# A nanobody against a Rossellomorea DUF4825 protein

The starting design is a nanobody that lays its CDR3 loop along a strand of its target, a DUF4825 domain-containing protein from Rossellomorea.

Target sequence: MKKMKRFALPLLLLLFAAGCSSYQDSEAKNVETLEYADLSGLEQTSLGDNSAVINTVTKLAGGEIPHKIEISSDVLQIKYDLAAYNEKNEKGSEYWYKPDKEQRNAALNSAILFTLVNNLNTVKISFIGETTKEYEFRREELANKLNTSFKSLDEKTYKKYKDAFAEN

Starting nanobody: QVQLQESGGGLVQSGGSLRLSCAASRNNSGMYEMGWYRQAPGNQRELVASITWKDKTKYVDSVKGRFTISRDIAENTVYLQMNSLNPEDTAVYYCKGTKRDTFVRQTYWGKGTQVTVSS

The two are predicted to dock like this:
Amino acid sequence: MKKMKRFALPLLLLLFAAGCSSYQDSEAKNVETLEYADLSGLEQTSLGDNSAVINTVTKLAGGEIPHKIEISSDVLQIKYDLAAYNEKNEKGSEYWYKPDKEQRNAALNSAILFTLVNNLNTVKISFIGETTKEYEFRREELANKLNTSFKSLDEKTYKKYKDAFAEN
Amino acid sequence: QVQLQESGGGLVQSGGSLRLSCAASRNNSGMYEMGWYRQAPGNQRELVASITWKDKTKYVDSVKGRFTISRDIAENTVYLQMNSLNPEDTAVYYCKGTKRDTFVRQTYWGKGTQVTVSS
Repeated sequence: MKKMKRFALPLLLLLFAAGCSSYQDSEAKNVETLEYADLSGLEQTSLGDNSAVINTVTKLAGGEIPHKIEISSDVLQIKYDLAAYNEKNEKGSEYWYKPDKEQRNAALNSAILFTLVNNLNTVKISFIGETTKEYEFRREELANKLNTSFKSLDEKTYKKYKDAFAEN
Repeated sequence: QVQLQESGGGLVQSGGSLRLSCAASRNNSGMYEMGWYRQAPGNQRELVASITWKDKTKYVDSVKGRFTISRDIAENTVYLQMNSLNPEDTAVYYCKGTKRDTFVRQTYWGKGTQVTVSS
């Protein structure tokens, strides 16, 4: 009559699978690990569609970091809460460990946003930790840097953005 | 990564003087403007003084003639000399630095230093 203990084994496996799920939920993509396939299902939208903009931002580099967005006129502001993220995620420090990667993450995200979000001319990205760091990208300046018009997101344009900001 | 470190805050009597310093953590010819902001409890953070890499300065009216912003390029340090302090100058003073590349503007804030002026 010990078969009831063996049903507990499947319960243990479920707990182990939940642990694995928790581990993967803590890993944020960055400029080096975000692949074009990770952006599947994203469609062009407008800055006035709050829910579509939020969905887009959540799929970008650092999307698992707690964040809030604020939209004003033709400006999108994204505020990443690094303090909250790092408190619960040891690897979060590694994600933002080097200042160069932080800016490159923000630049890649901004290029994708300019491509997918109509009527967007300024992206402001704030990283809130012990101190605050802010990055501002303007559409024309980033378009000139990348030699692009931000017309559409496909494998070719994504590779162009990634090659510009990812370093090996 | 640029970090800004403020120092020189403290408690001082009305009419006294303090000198604030803000050092950037790395050699940083990319800083186009540095400045001091202050925030008293319940108030918005306000500009106090700023200086550009060409030494163009700005001051809020309430500190003109009393405060002087300056910089030491070799030390990557900006100073705020505060003379004739009064209790209305009591606030947390924050250093702000800005960098500009052709495609990105970067803003860095220090943690702040408390200035308290007793009557």

All structures and outcomes here are computed rather than measured, with binding predicted from how a model scores the interface. Numbering is sequential along each chain, not by an antibody scheme.

The binder's Arg105, Tyr108 and Trp109 all face the target. Backbone hydrogen bonds pair binder Arg105, Thr107 and Trp109 with target Glu136, Glu134 and Thr132, respectively. At one end, binder Phe103 rests against target Phe137, Leu142, Lys145 and Phe165. At the other, binder Lys111 forms a salt bridge with target Glu130.

## The paired strand

What happens when D55R, K99Q, V104P and T107Y arrive together? Predicted binding is stronger, and this variant becomes the incumbent, the design to beat. Pro104 keeps valine's contacts with target Tyr135 and Phe137 and adds target Gln103. Tyr107 retains the backbone pairing, packs against target Glu134 and Glu136, and hydrogen-bonds to the latter. Binder Leu4 also gains packing and a hydrogen bond with target Thr131. Positions 55 and 99 make no lasting contact, so the gain probably comes from 104 or 107, though neither is isolated.

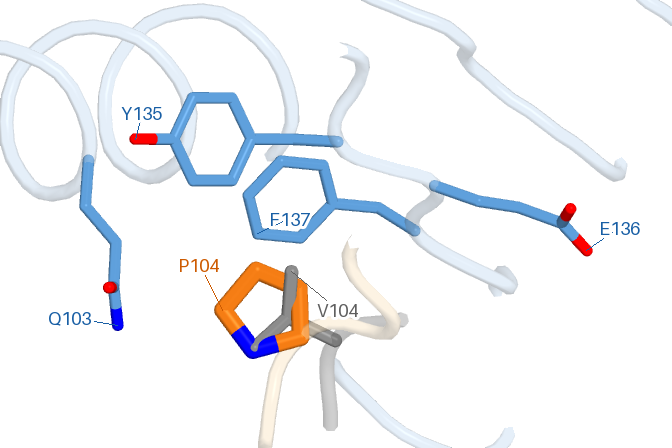
V104P, with the old side chain gray, the new one orange, and target Gln103, Tyr135 and Phe137 blue. Each close-up shows one of several predicted models, with close polar atoms joined by dashes; only those that persist from model to model count as bonds in the text.

How do the smaller side chains of R105T and Y107S fare? The pair is computed to be unfavorable. Both backbone bonds survive, but Thr105 lacks arginine's salt bridge to target Glu141 and its packing on Glu136 and Arg138, while Ser107 loses tyrosine's side-chain contacts. Strand pairing seems to be only part of the grip.

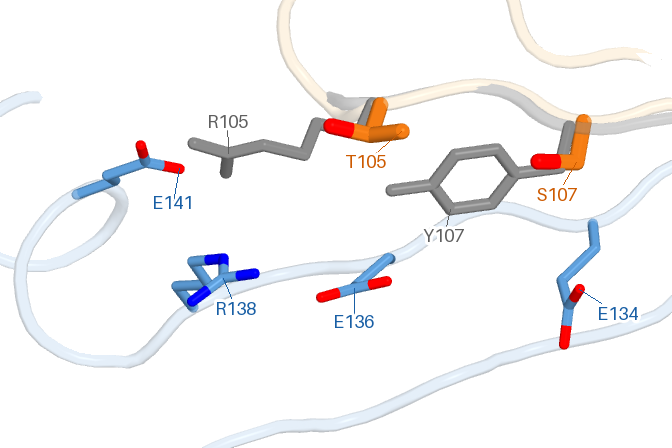
R105T and Y107S beside target Glu134, Glu136, Arg138 and Glu141.

What do G30I and Q106V bring? They are predicted to be beneficial and are carried forward. Val106 gives up glutamine's hydrogen bonds to target Gln103 and Lys133, and lies against that lysine and Tyr135. Valine favors strands and may suit this partly nonpolar surface, though Ile30, with no steady contact, could contribute indirectly.

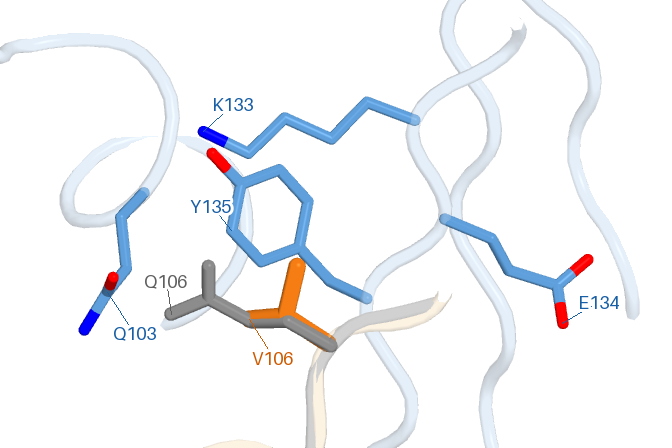
Q106V near target Gln103, Lys133 and Tyr135.

## The periphery

And W53L with T102D? The variant is superior by the score and becomes the incumbent. Neither position touches the target consistently, before or after. Binder Trp109 gains packing on target Glu134, and Tyr107 loses its hydrogen bond to target Glu136, but these shifts do not clearly explain the result.

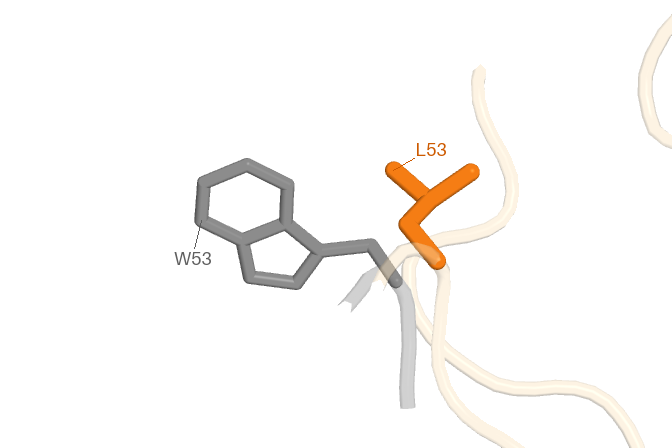
W53L, with no target residue near enough to draw.

## CDR3 from helix to strand

What follows from F103Y and Y107P? Predicted binding is far weaker. The model finds no reliable placement, so there are no new contacts to read. Proline lacks an amide hydrogen and plausibly disrupts position 107's backbone pairing with target Glu134, although Tyr103 may share the blame.

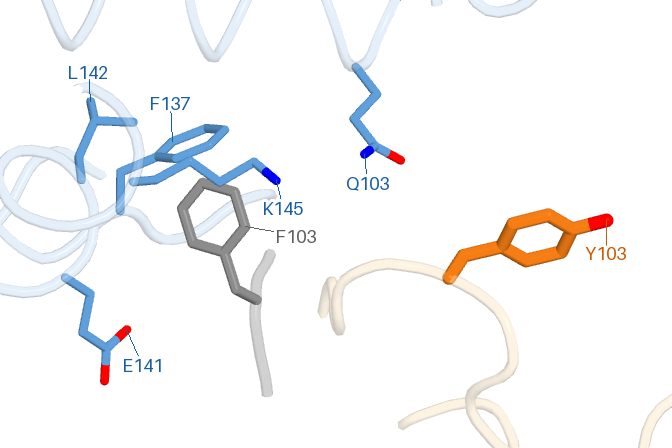
F103Y, overlaid on the incumbent's pose, near target Phe137, Leu142 and Lys145.

What if F103Y comes with Y108D instead? This is predicted to be very harmful. Tyr103 keeps phenylalanine's neighbors and adds target Glu141. Asp108 trades tyrosine's packing on target Thr131 and Lys133 for a salt bridge to that lysine, and binder Leu4 detaches. The new charge pair apparently cannot offset the lost packing, the hydroxyl at 103, or both.

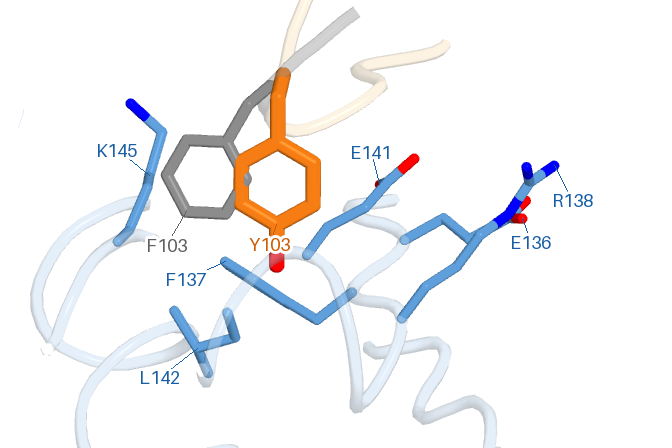
F103Y among target Phe137, Glu141, Leu142 and Lys145.

Where do R105T and Y107F leave the design? It is inferior by the score. Phe107 preserves tyrosine's backbone bond and its packing on target Glu136, whereas Thr105 keeps only the backbone bond. That points to the missing arginine side chain as the likelier cost.

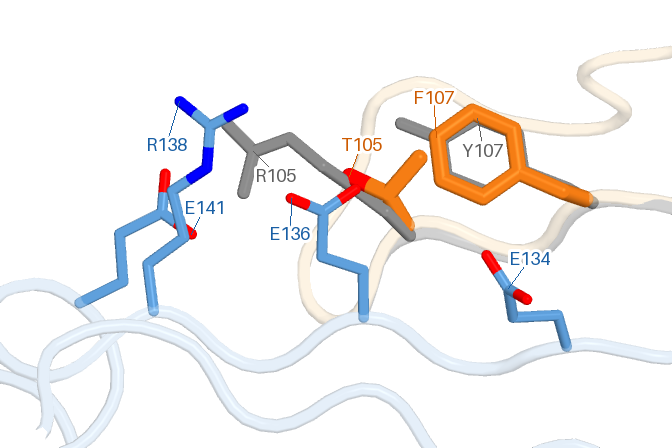
R105T and Y107F facing target Glu134, Glu136, Arg138 and Glu141.

Suppose the proline moves one place along, through P104L and R105P? The shift is computed to be highly unfavorable, and no dependable pose emerges. Proline at 105 can supply neither arginine's charge for target Glu141 nor an amide hydrogen for pairing with Glu136, which may explain the failure.

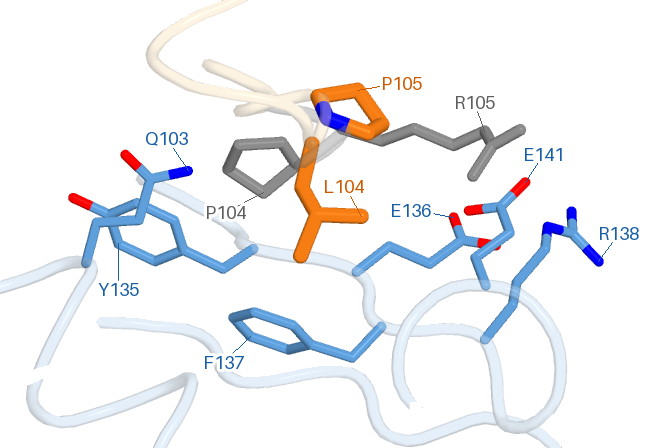
P104L and R105P with target Gln103, Glu136, Phe137 and Glu141.

What about F103Y alongside Y108P? Predicted binding is much weaker. Tyr103 touches the same residues as phenylalanine, but Pro108 only grazes target Thr132 and Lys133, and binder Leu4 lets go of target Thr131. The contacts implicate position 108, yet every variant so far with Tyr103 fares very poorly, so it remains suspect.

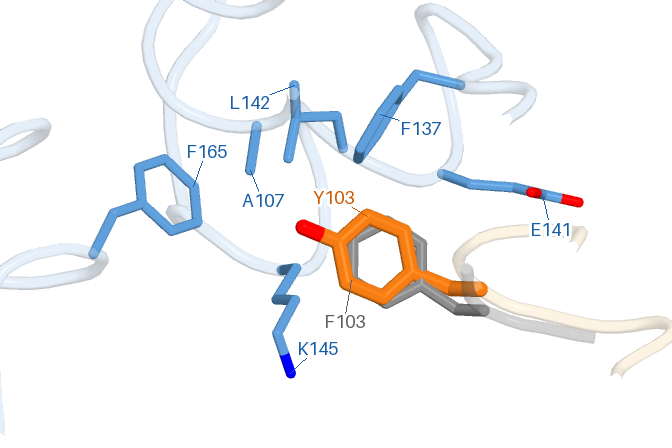
F103Y near target Phe137, Leu142, Lys145 and Phe165.

How does the interface take P104I and Y108F? They are predicted to be strongly deleterious. Ile104 adds target Tyr135 to proline's contacts. Phe108 still meets target Lys133, but both it and binder Leu4 lose target Thr131. Proline's rigidity or tyrosine's hydroxyl may matter, though the contacts hardly explain so large a drop.

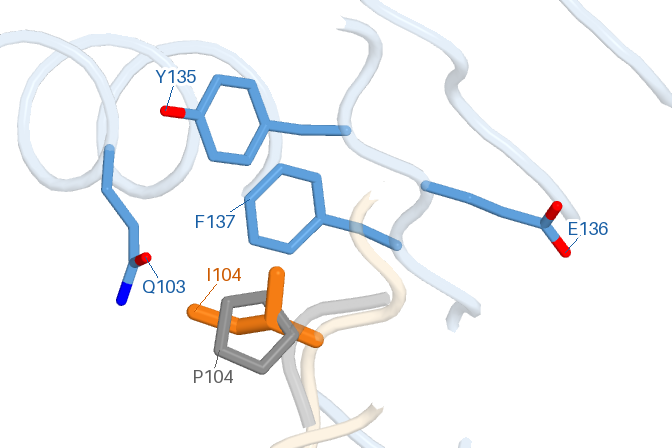
P104I against target Gln103, Tyr135 and Phe137.

What comes of replacing two rings, with F103L and Y108N? The variant is inferior by the score. Leu103 meets target Glu141 and Lys145 but leaves the hydrophobic Phe137 and Leu142, while Asn108 scarcely reaches the strand. Reduced packing at either end could be responsible.

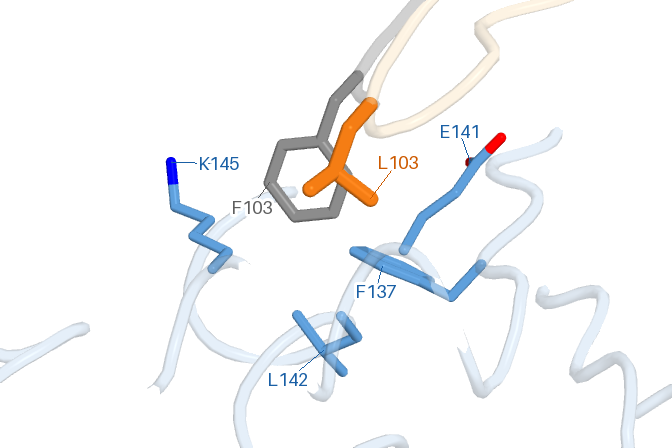
F103L beside target Phe137, Glu141, Leu142 and Lys145.

And if Y108N is paired with R105S? That combination is predicted to be very harmful. Asn108 again makes little contact, and Ser105 holds only the backbone bond. The salt bridges from binder 105 to target Glu141 and from binder Lys111 to target Glu130 both disappear, perhaps loosening both ends of the site.

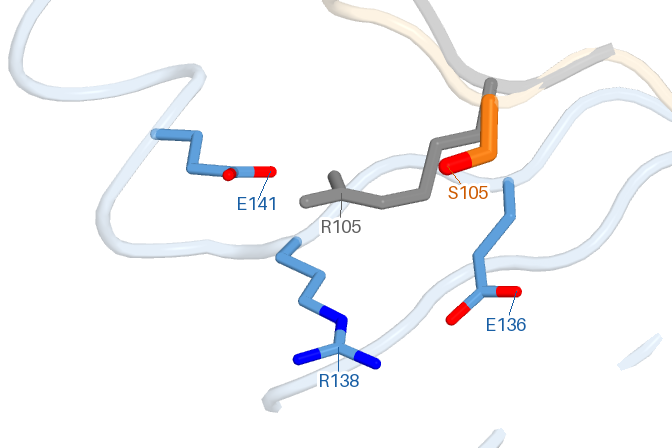
R105S opposite target Glu136, Arg138 and Glu141.

## The middle of the CDR3 contact

What is the effect of V106I with Y107S? Predicted binding is weaker. Ile106 has the same partners as valine, whereas Ser107 loses the ring's packing on target Glu136. Binder Leu4 and Tyr108 also leave target Thr131, as in the earlier Ser107 variant, making serine the likelier cause.

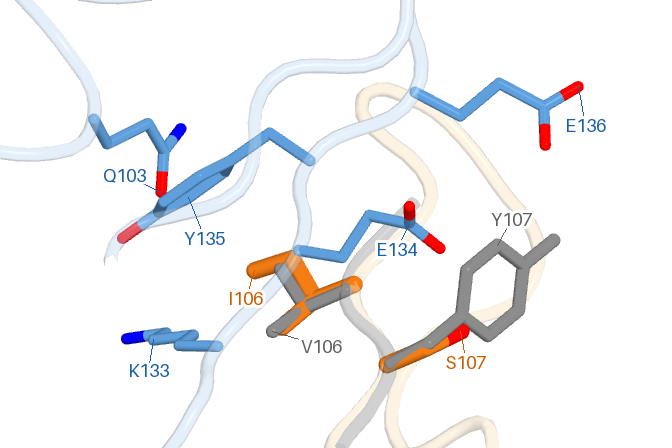
V106I and Y107S along target Lys133, Glu134, Tyr135 and Glu136.

How do P104M and Y107N compare with the incumbent? They are computed to be unfavorable. Met104 adds target Tyr135, and Asn107 exchanges ring packing for hydrogen bonds to target Glu134 and Glu136. Binder Leu4 and Tyr108 again lose target Thr131. Surface hydrogen bonds compete with water and may repay little of that loss.

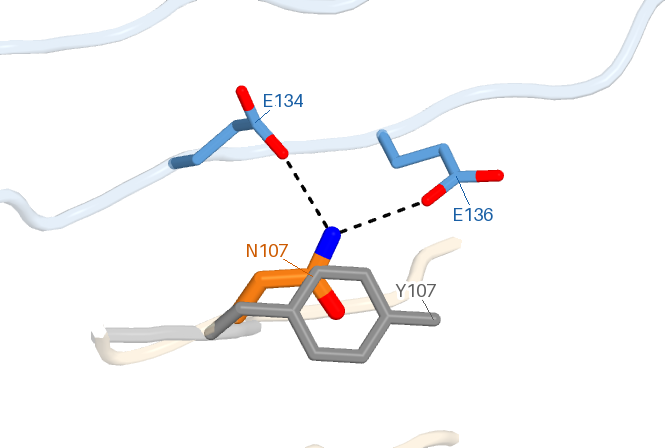
Y107N next to target Glu134 and Glu136.

What do P104L and Y108D do together? The substitutions are predicted to be deleterious. Leu104 adds target Tyr135, and Asp108 both packs and forms a salt bridge with target Lys133. However, neither position 108 nor binder Leu4 now holds target Thr131, which may outweigh the additions.

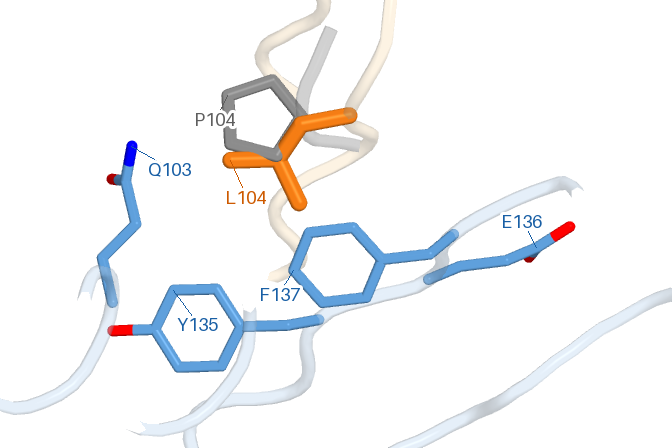
P104L beside target Gln103, Tyr135 and Phe137.

How does P104F fare with R105Q? The pair is inferior by the score. Phe104 also gains target Tyr135, but neutral Gln105 keeps only its backbone bond, and binder Leu4 and Tyr108 leave target Thr131. Binder Arg100 takes over the salt bridge to target Glu141, apparently without making up the difference.

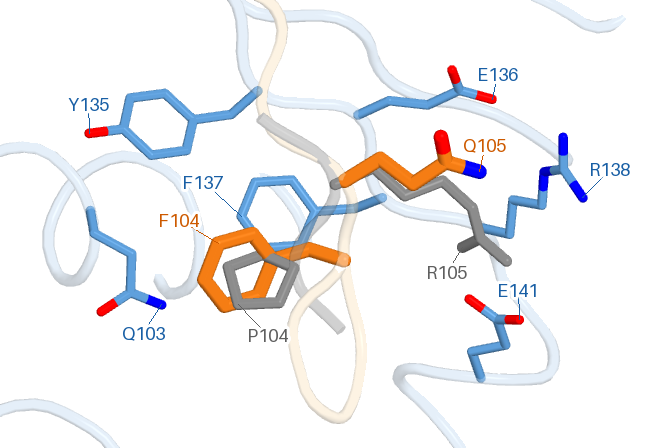
P104F and R105Q with target Tyr135, Glu136, Phe137 and Glu141.

## The whole interface

The best design is the incumbent formed on adding W53L and T102D, which also carries G30I, D55R, K99Q, V104P, Q106V and T107Y. Its predicted binding is far stronger than the starting design's, and its interface is modelled with confidence.

Final nanobody: QVQLQESGGGLVQSGGSLRLSCAASRNNSIMYEMGWYRQAPGNQRELVASITLKRKTKYVDSVKGRFTISRDIAENTVYLQMNSLNPEDTAVYYCKGTQRDDFPRVYYWGKGTQVTVSS

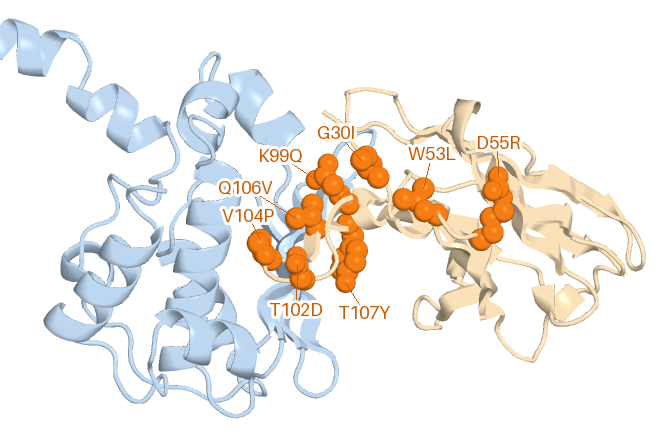
The final complex, with the target pale blue, the binder pale orange and side chains that differ from the start as orange spheres.

So what does this target want? The predictions favor a binder strand paired through positions 105, 107 and 109, with side chains that cover the surface beside it. They favor phenylalanine at 103 against target Phe137 and Leu142, rigid proline at 104, and long, positive arginine at 105 reaching target Glu141. Next come compact, nonpolar valine at 106, an aromatic ring at 107 over target Glu136, and tyrosine at 108 across target Thr131 and Lys133. The binder's framework residues Leu4, Trp109 and Lys111 secure that end.

Because substitutions always come in groups, these individual preferences are inferences. The predictions argue against proline at 105, 107 or 108, tyrosine at 103, bulkier residues at 104, shortening Arg105, and trading the rings at 107 and 108 for small polar side chains, even when a new hydrogen bond or salt bridge results.